Interviewer: The target is serine acetyltransferase from an unclassified Candidatus Epulonipiscium: MQKIISELKELIKVYKQKDPAASSTALILLTYPGIHAVAIYKISNKLWRKKMHFLARVLSQIARAMTGIEIHPGATIGKRLFIDHGIGIVIGETSVIGNDVIMFHQVTLGGTGKHLGKRHPTIKNNVMLSAGSKIIGSVVVGENSRVGANAVILGDVPENATVVGCPARIVKLNGEKVDIPIKSKTNIGKKNMLK

The starting binder is a nanobody, numbered sequentially: EVQLQASGGGLVQAGGSLRLSCAASRSVSDFWKMGWYRQAPGKQRELVASISMLGVTRYPDSVKGRFAISRDNAENTVYLQMNSLKPEDTAVYYCNTQPPEEPDFWGQGTQVTVSS

Predicted structure:
Amino acid sequence: MQKIISELKELIKVYKQKDPAASSTALILLTYPGIHAVAIYKISNKLWRKKMHFLARVLSQIARAMTGIEIHPGATIGKRLFIDHGIGIVIGETSVIGNDVIMFHQVTLGGTGKHLGKRHPTIKNNVMLSAGSKIIGSVVVGENSRVGANAVILGDVPENATVVGCPARIVKLNGEKVDIPIKSKTNIGKKNMLK
Amino acid sequence: EVQLQASGGGLVQAGGSLRLSCAASRSVSDFWKMGWYRQAPGKQRELVASISMLGVTRYPDSVKGRFAISRDNAENTVYLQMNSLKPEDTAVYYCNTQPPEEPDFWGQGTQVTVSS
């Protein structure tokens, strides 16, 4: 409980820093759905870890109804996940999100297949996931990278990169403008170009 | 394209303080990383302060506790407060910004000279 409260206080400070119109802690606590979703997730994740899966999932669905943000209780989420707007976000069960990630509305961390193992993305520290981006499968988005709005990511993104588009391309790498395709890890990305 | 103008350098006695400013030619997003670097003659450019996309500041051990980076989005300006200056801090100081889809932008340098 003390760890959850401490992490939520850090998160509130980040929101105050990023939004000058967010003048008070009370305003942030009452009106920012990204904080509500993360706060409820921290509780539902604790229940999930205690094998109270039904209660955890009910709580997650209540959070989704309140906020428009769906976070599976099984997801692993680091510190200071900043969610802007938030409506339409889906974070799947085996997702791993590092520290200091920025996520906008309608971002999907989705799985491939029906198996029980790791099937959702890993998002490393300091990544920005712009509005509408879809990161699908057990891909890794490397540290300090940025995923452009509405991009569809089906393969690993190296660290310090900016990727855009569908099919995804790296357009900036280590401070320099580039144009490099993303190698797809899914069957969808591998097959469609032949037809 | 962003043009960055660094200013505030000069000559200062050891133990003194300076505040550097880096003004951007247009508004930069809060989600861009900003940084200050320095280069002494014959040495490679090195990081002295950075602000991450979420506003987290980082410093190398050589300046930690003495330097503080901050930004003022209303003024489109990034500052570097340098305290307890040492002769080893003598260098040309540069600021940069790291936009997502464009190459990094660098400011012109400002000379800082710390006399013993």

Where does it sit?

Designer: Its CDR1 and CDR2 loops cover a largely hydrophobic target patch including V14, F82, I102, F104 and M128, while CDR3 reaches toward the basic R146 and K172. Every structure and binding effect here is a prediction and may be mistaken.

Interviewer: The first candidate is M53I/P99L/P103Y. Binder M53 lies against target I102, M128 and their neighbours, P99's backbone hydrogen-bonds to K172, and P103 grazes the target. Is the predicted association less stable?

Designer: Yes, much less. No reliable pose emerges. Losing the prolines may loosen CDR3, but the mutations cannot be separated.

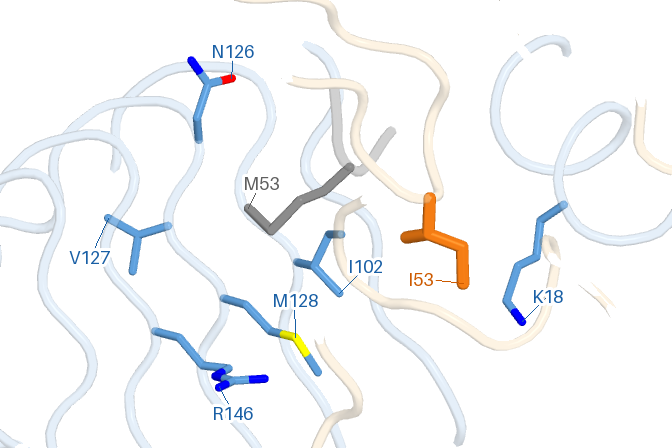
M53I near target I102, M128 and R146, with old side chains gray, new ones orange and target residues blue. Only one of the repeated predictions is pictured each time, with dashes for its possible hydrogen bonds; a bond that most other predictions lack is treated as absent in the text.

Interviewer: Next is L54Y/D104T. Binder L54 nestles among target V14, F82, D100 and I102, and D104 forms a salt bridge with K172. True or false: predicted binding stays about equal?

Designer: False; it is far worse, with no dependable pose. Tyrosine may crowd leucine's niche, and threonine lacks aspartate's charge.

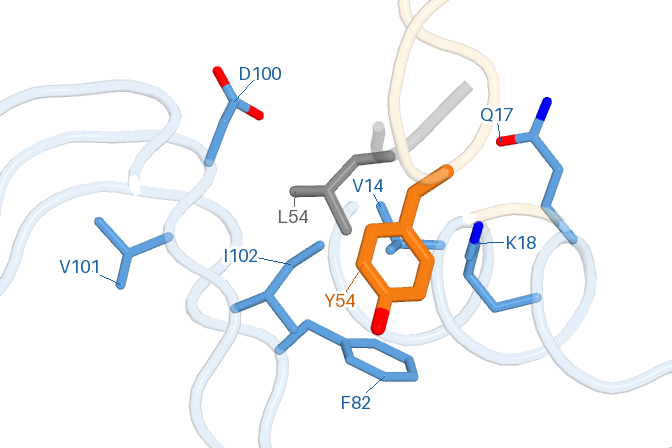
L54Y overlaid on the earlier pose, near target V14, F82 and I102.

Interviewer: F31W/L54Y pairs that tyrosine with a change at binder F31, which touches target K18, I102, F104 and M128. Is affinity expected to increase?

Designer: No, a large decrease is expected, and the placement is uncertain. Both side chains grow, suggesting crowding, though L54Y is never tested alone.

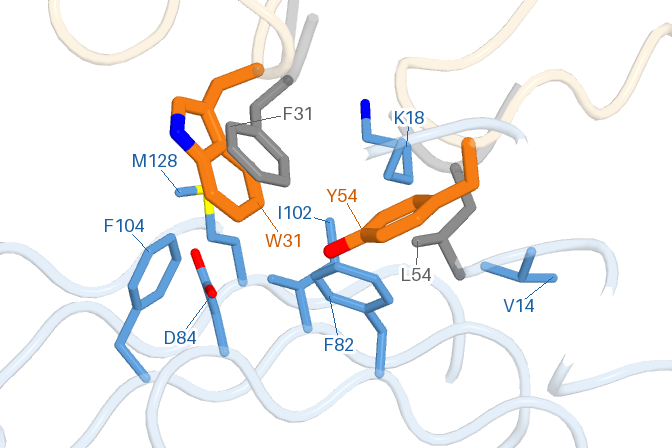
F31W/L54Y overlaid on the earlier pose, near target F82, I102 and F104.

Interviewer: In S29A/R58P/Q98E, binder S29 and R58 have no lasting contacts, and Q98 brushes target R146 and K172. Does the target get a stronger partner?

Designer: Yes, a stronger one is predicted, and it becomes the working design. E98 forms salt bridges with R146 and K172, while A29 and P58 barely reach the target. The pose shifts, bringing binder W32 onto target M128 and F31 off K18 and I102. Charge pairing plausibly helps, although the gain belongs to the mutations together.

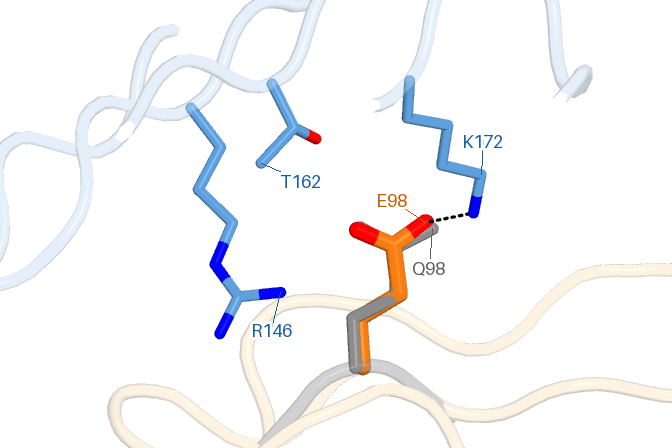
Q98E beside target R146 and K172, with the old binder overlaid on the new pose.

Interviewer: Take A29I/P99Q. Binder A29 skims target K18, and P99's backbone now hydrogen-bonds to R146. Say whether this raises predicted binding.

Designer: It doesn't; it lowers it sharply, leaving no credible pose. Glutamine can make the same backbone bond, so proline's rigidity may matter, or isoleucine may fit poorly.

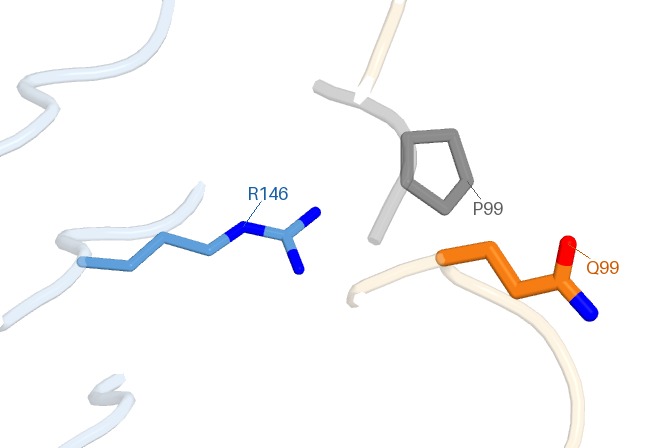
P99Q overlaid on the earlier pose, beside target R146.

Interviewer: With E98W/P99Y/P100W, binder E98 starts out paired with target R146 and K172, and both prolines' backbones bond to R146. Is the modelled complex destabilized?

Designer: Yes, severely, and it has no clear arrangement. The aromatics remove a charge and probably overfill or reshape the loop.

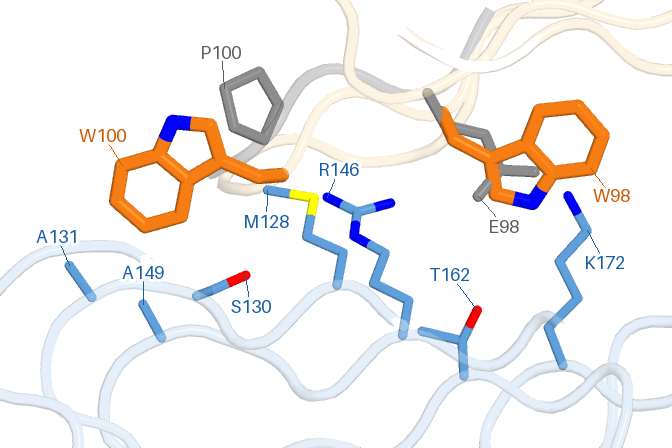
E98W and P100W overlaid on the earlier pose, near target M128, R146 and K172.

Interviewer: Now V28I/K33R. Binder V28 makes no regular contact, and K33 just reaches target N144. My claim is that it matches the working design in predicted binding.

Designer: False; it does better and takes over. R33 hydrogen-bonds to the backbone of N144, while I28 stays off the interface. Arginine's longer reach and extra donors are the likelier explanation, though its effect isn't isolated.

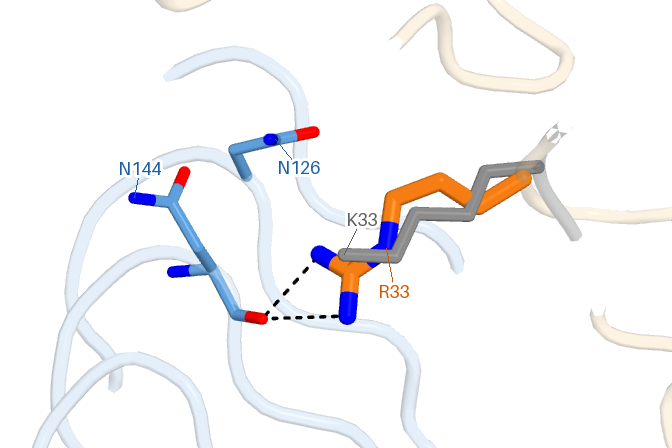
K33R beside target N126 and N144.

Interviewer: For T57K/P58T/E98Q, binder T57 has no stable contact, P58 grazes target N126 and N144, and E98 pairs with K172. Should we expect higher affinity?

Designer: No, a decrease is expected. K57 and T58 find no steady partners, Q98 cannot keep the salt bridge, and R33 loses its bond to N144. Binder W32 gains packing on N144 and S145, apparently too little to compensate.

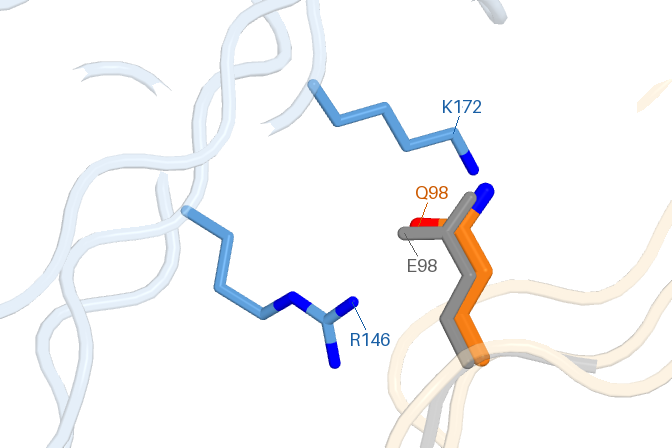
E98Q beside target R146 and K172.

Interviewer: Then comes F31M/E101W. Binder F31 by now lacks a consistent contact, and E101 lightly touches target A149. Is this a stronger partner?

Designer: Yes, the prediction is stronger, so this is the new working design. W101 packs against target F104, H105 and A131, while M31 makes no lasting contact. The broad indole ring probably buries surface that glutamate left exposed, though M31 may contribute indirectly. The gain comes despite binder D30 losing a salt bridge to target K18.

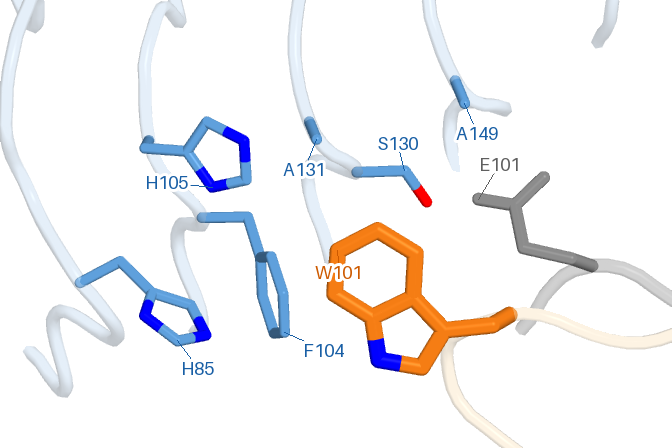
E101W near target F104, H105 and A131.

Interviewer: Consider P100L/D104N. Binder P100 rests on target F104, and D104 forms salt bridges with R146 and K172. Tell me whether computed binding rises.

Designer: It doesn't; it falls steeply. L100 keeps F104 and adds M128 and a backbone bond to R146, but neutral N104 only brushes the basic pair. Binder W32 and R33 also lose some packing. Extra hydrophobic contact seemingly cannot offset those losses.

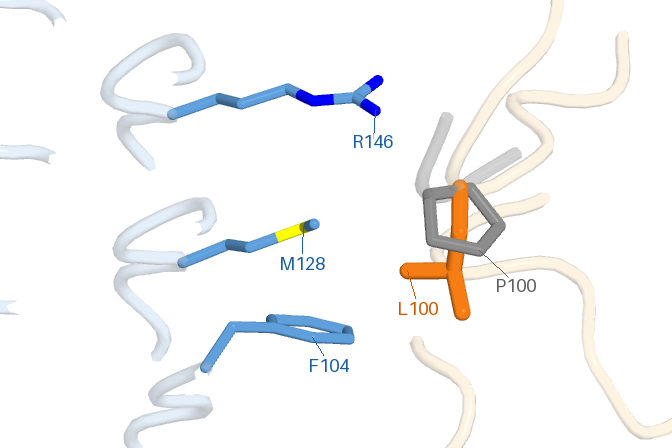
P100L near target F104, M128 and R146.

Interviewer: What about R33L/E98Q? Binder R33 lies on target M128 and bonds to N144's backbone, while E98 pairs with R146 and K172. Does the predicted association weaken?

Designer: Yes, greatly. L33 has no firm contact, and Q98 hardly engages the basic pair. Leucine's side chain cannot hydrogen-bond and glutamine is uncharged, so both probably cost something.

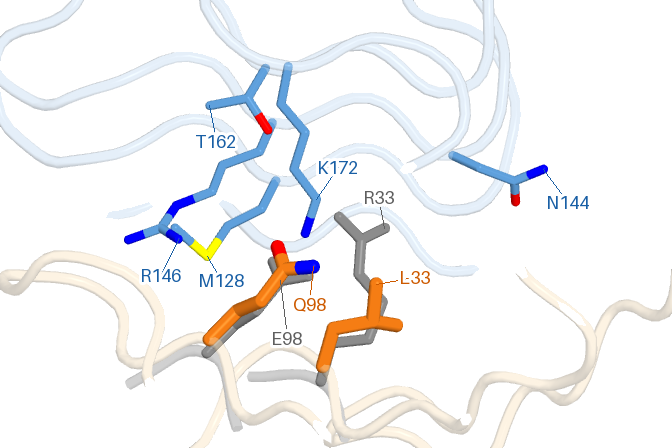
R33L/E98Q near target M128, N144, R146 and K172.

Interviewer: R33F/L54F replaces that same arginine, plus the leucine set among target V14, F82, D100 and I102. About equal in predicted binding, true or false?

Designer: False; it comes out worse. F33 packs on I102, M128 and R146 but lacks the N144 bond, and F54 retains leucine's partners except D100. Binder W32 trades S130 and R146 for K18 and F82. The rings seem to find hydrophobic surface while disturbing the surrounding fit.

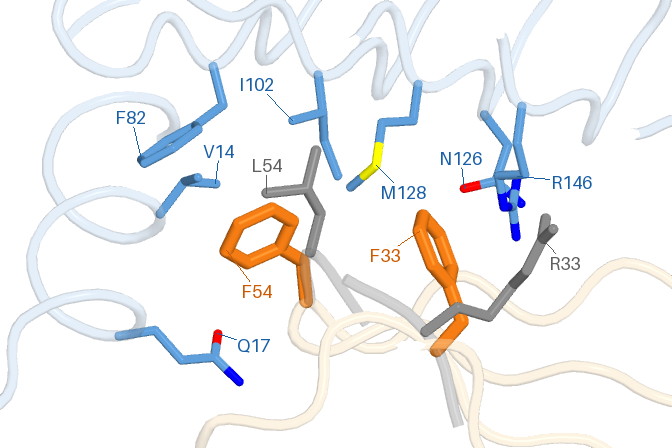
R33F/L54F near target V14, F82, I102 and M128.

Interviewer: In E98H/P100D, the outgoing glutamate pairs with target R146 and K172, and the proline sits on F104. Is an affinity gain expected?

Designer: No, a large loss is, without a trustworthy pose. Moving the acid along the loop likely breaks the salt bridges and puts charge against a hydrophobic ring.

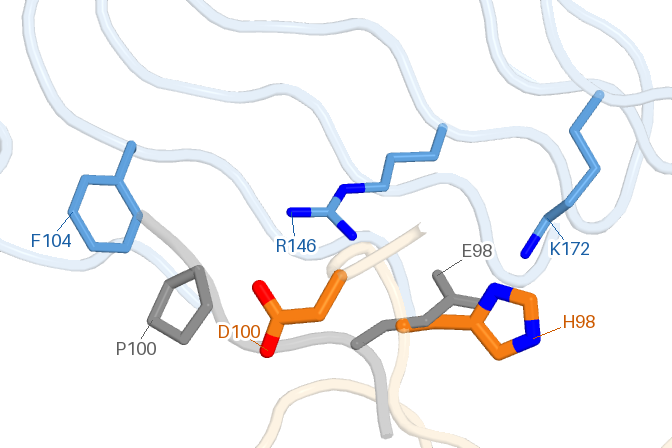
E98H/P100D overlaid on the earlier pose, near target F104, R146 and K172.

Interviewer: Next, W32D/D104K. Binder W32 spans target I102, F104, M128, S130 and R146, and D104 pairs with R146 and K172. Does this make a stronger partner?

Designer: No, a far weaker one is predicted, with no settled placement. Aspartate would leave the hydrophobic patch uncovered, and lysine would face like charges.

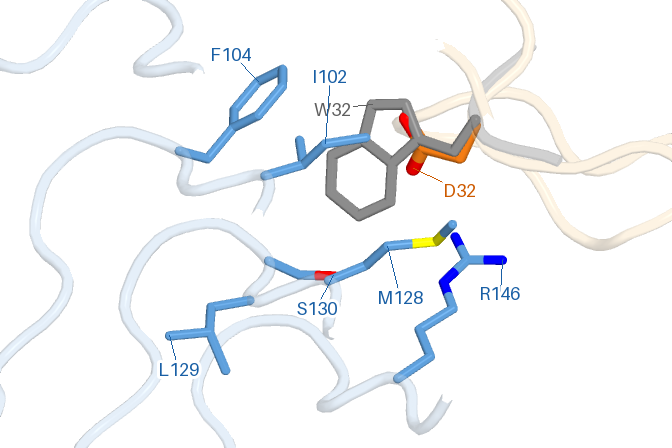
W32D overlaid on the earlier pose, near target I102, F104 and M128.

Interviewer: S52V/D104S changes binder S52, which skims target N126 and M128, and that same salt-bridging aspartate. Say whether modelled binding improves.

Designer: It doesn't; it drops heavily, and no convincing pose appears. Serine gives up the negative charge, like every replacement tried at 104, though valine's share is unknown.

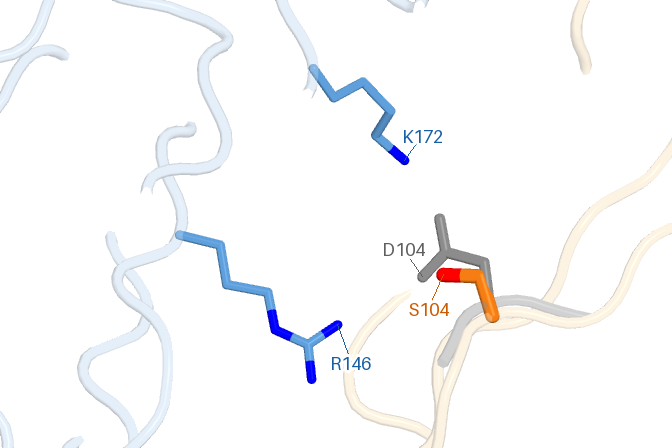
D104S overlaid on the earlier pose, beside target R146 and K172.

Interviewer: Which design is best overall?

Designer: The one carrying V28I/S29A/F31M/K33R/R58P/Q98E/E101W. It is predicted to bind far better than the start, with moderate confidence in its interface: EVQLQASGGGLVQAGGSLRLSCAASRSIADMWRMGWYRQAPGKQRELVASISMLGVTPYPDSVKGRFAISRDNAENTVYLQMNSLKPEDTAVYYCNTEPPWEPDFWGQGTQVTVSS

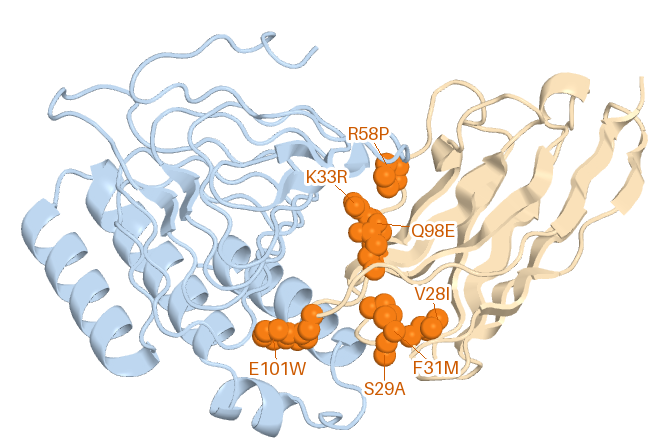
The final complex, with the target pale blue, the binder pale orange and side chains differing from the start as orange spheres.

Interviewer: What does this target want from a binder?

Designer: The predictions favor hydrophobic coverage beside an acidic anchor. Binder W32 covers target I102, F104 and M128, while W101 lies on F104, H105 and A131. Flexible M53 and aliphatic L54 cover the F82 side. Acids at binder 98 and 104 pair with target R146 and K172, and arginine at 33 reaches N144's backbone. Framework Y37 and Q44 add hydrogen bonds to target K172 and E176.

The predictions disfavor neutralizing or reversing either acid, putting aromatics at 54, replacing prolines 99 and 100, making 33 hydrophobic, or placing charge against the hydrophobic patch. Since every candidate combines mutations, each of these preferences remains an inference.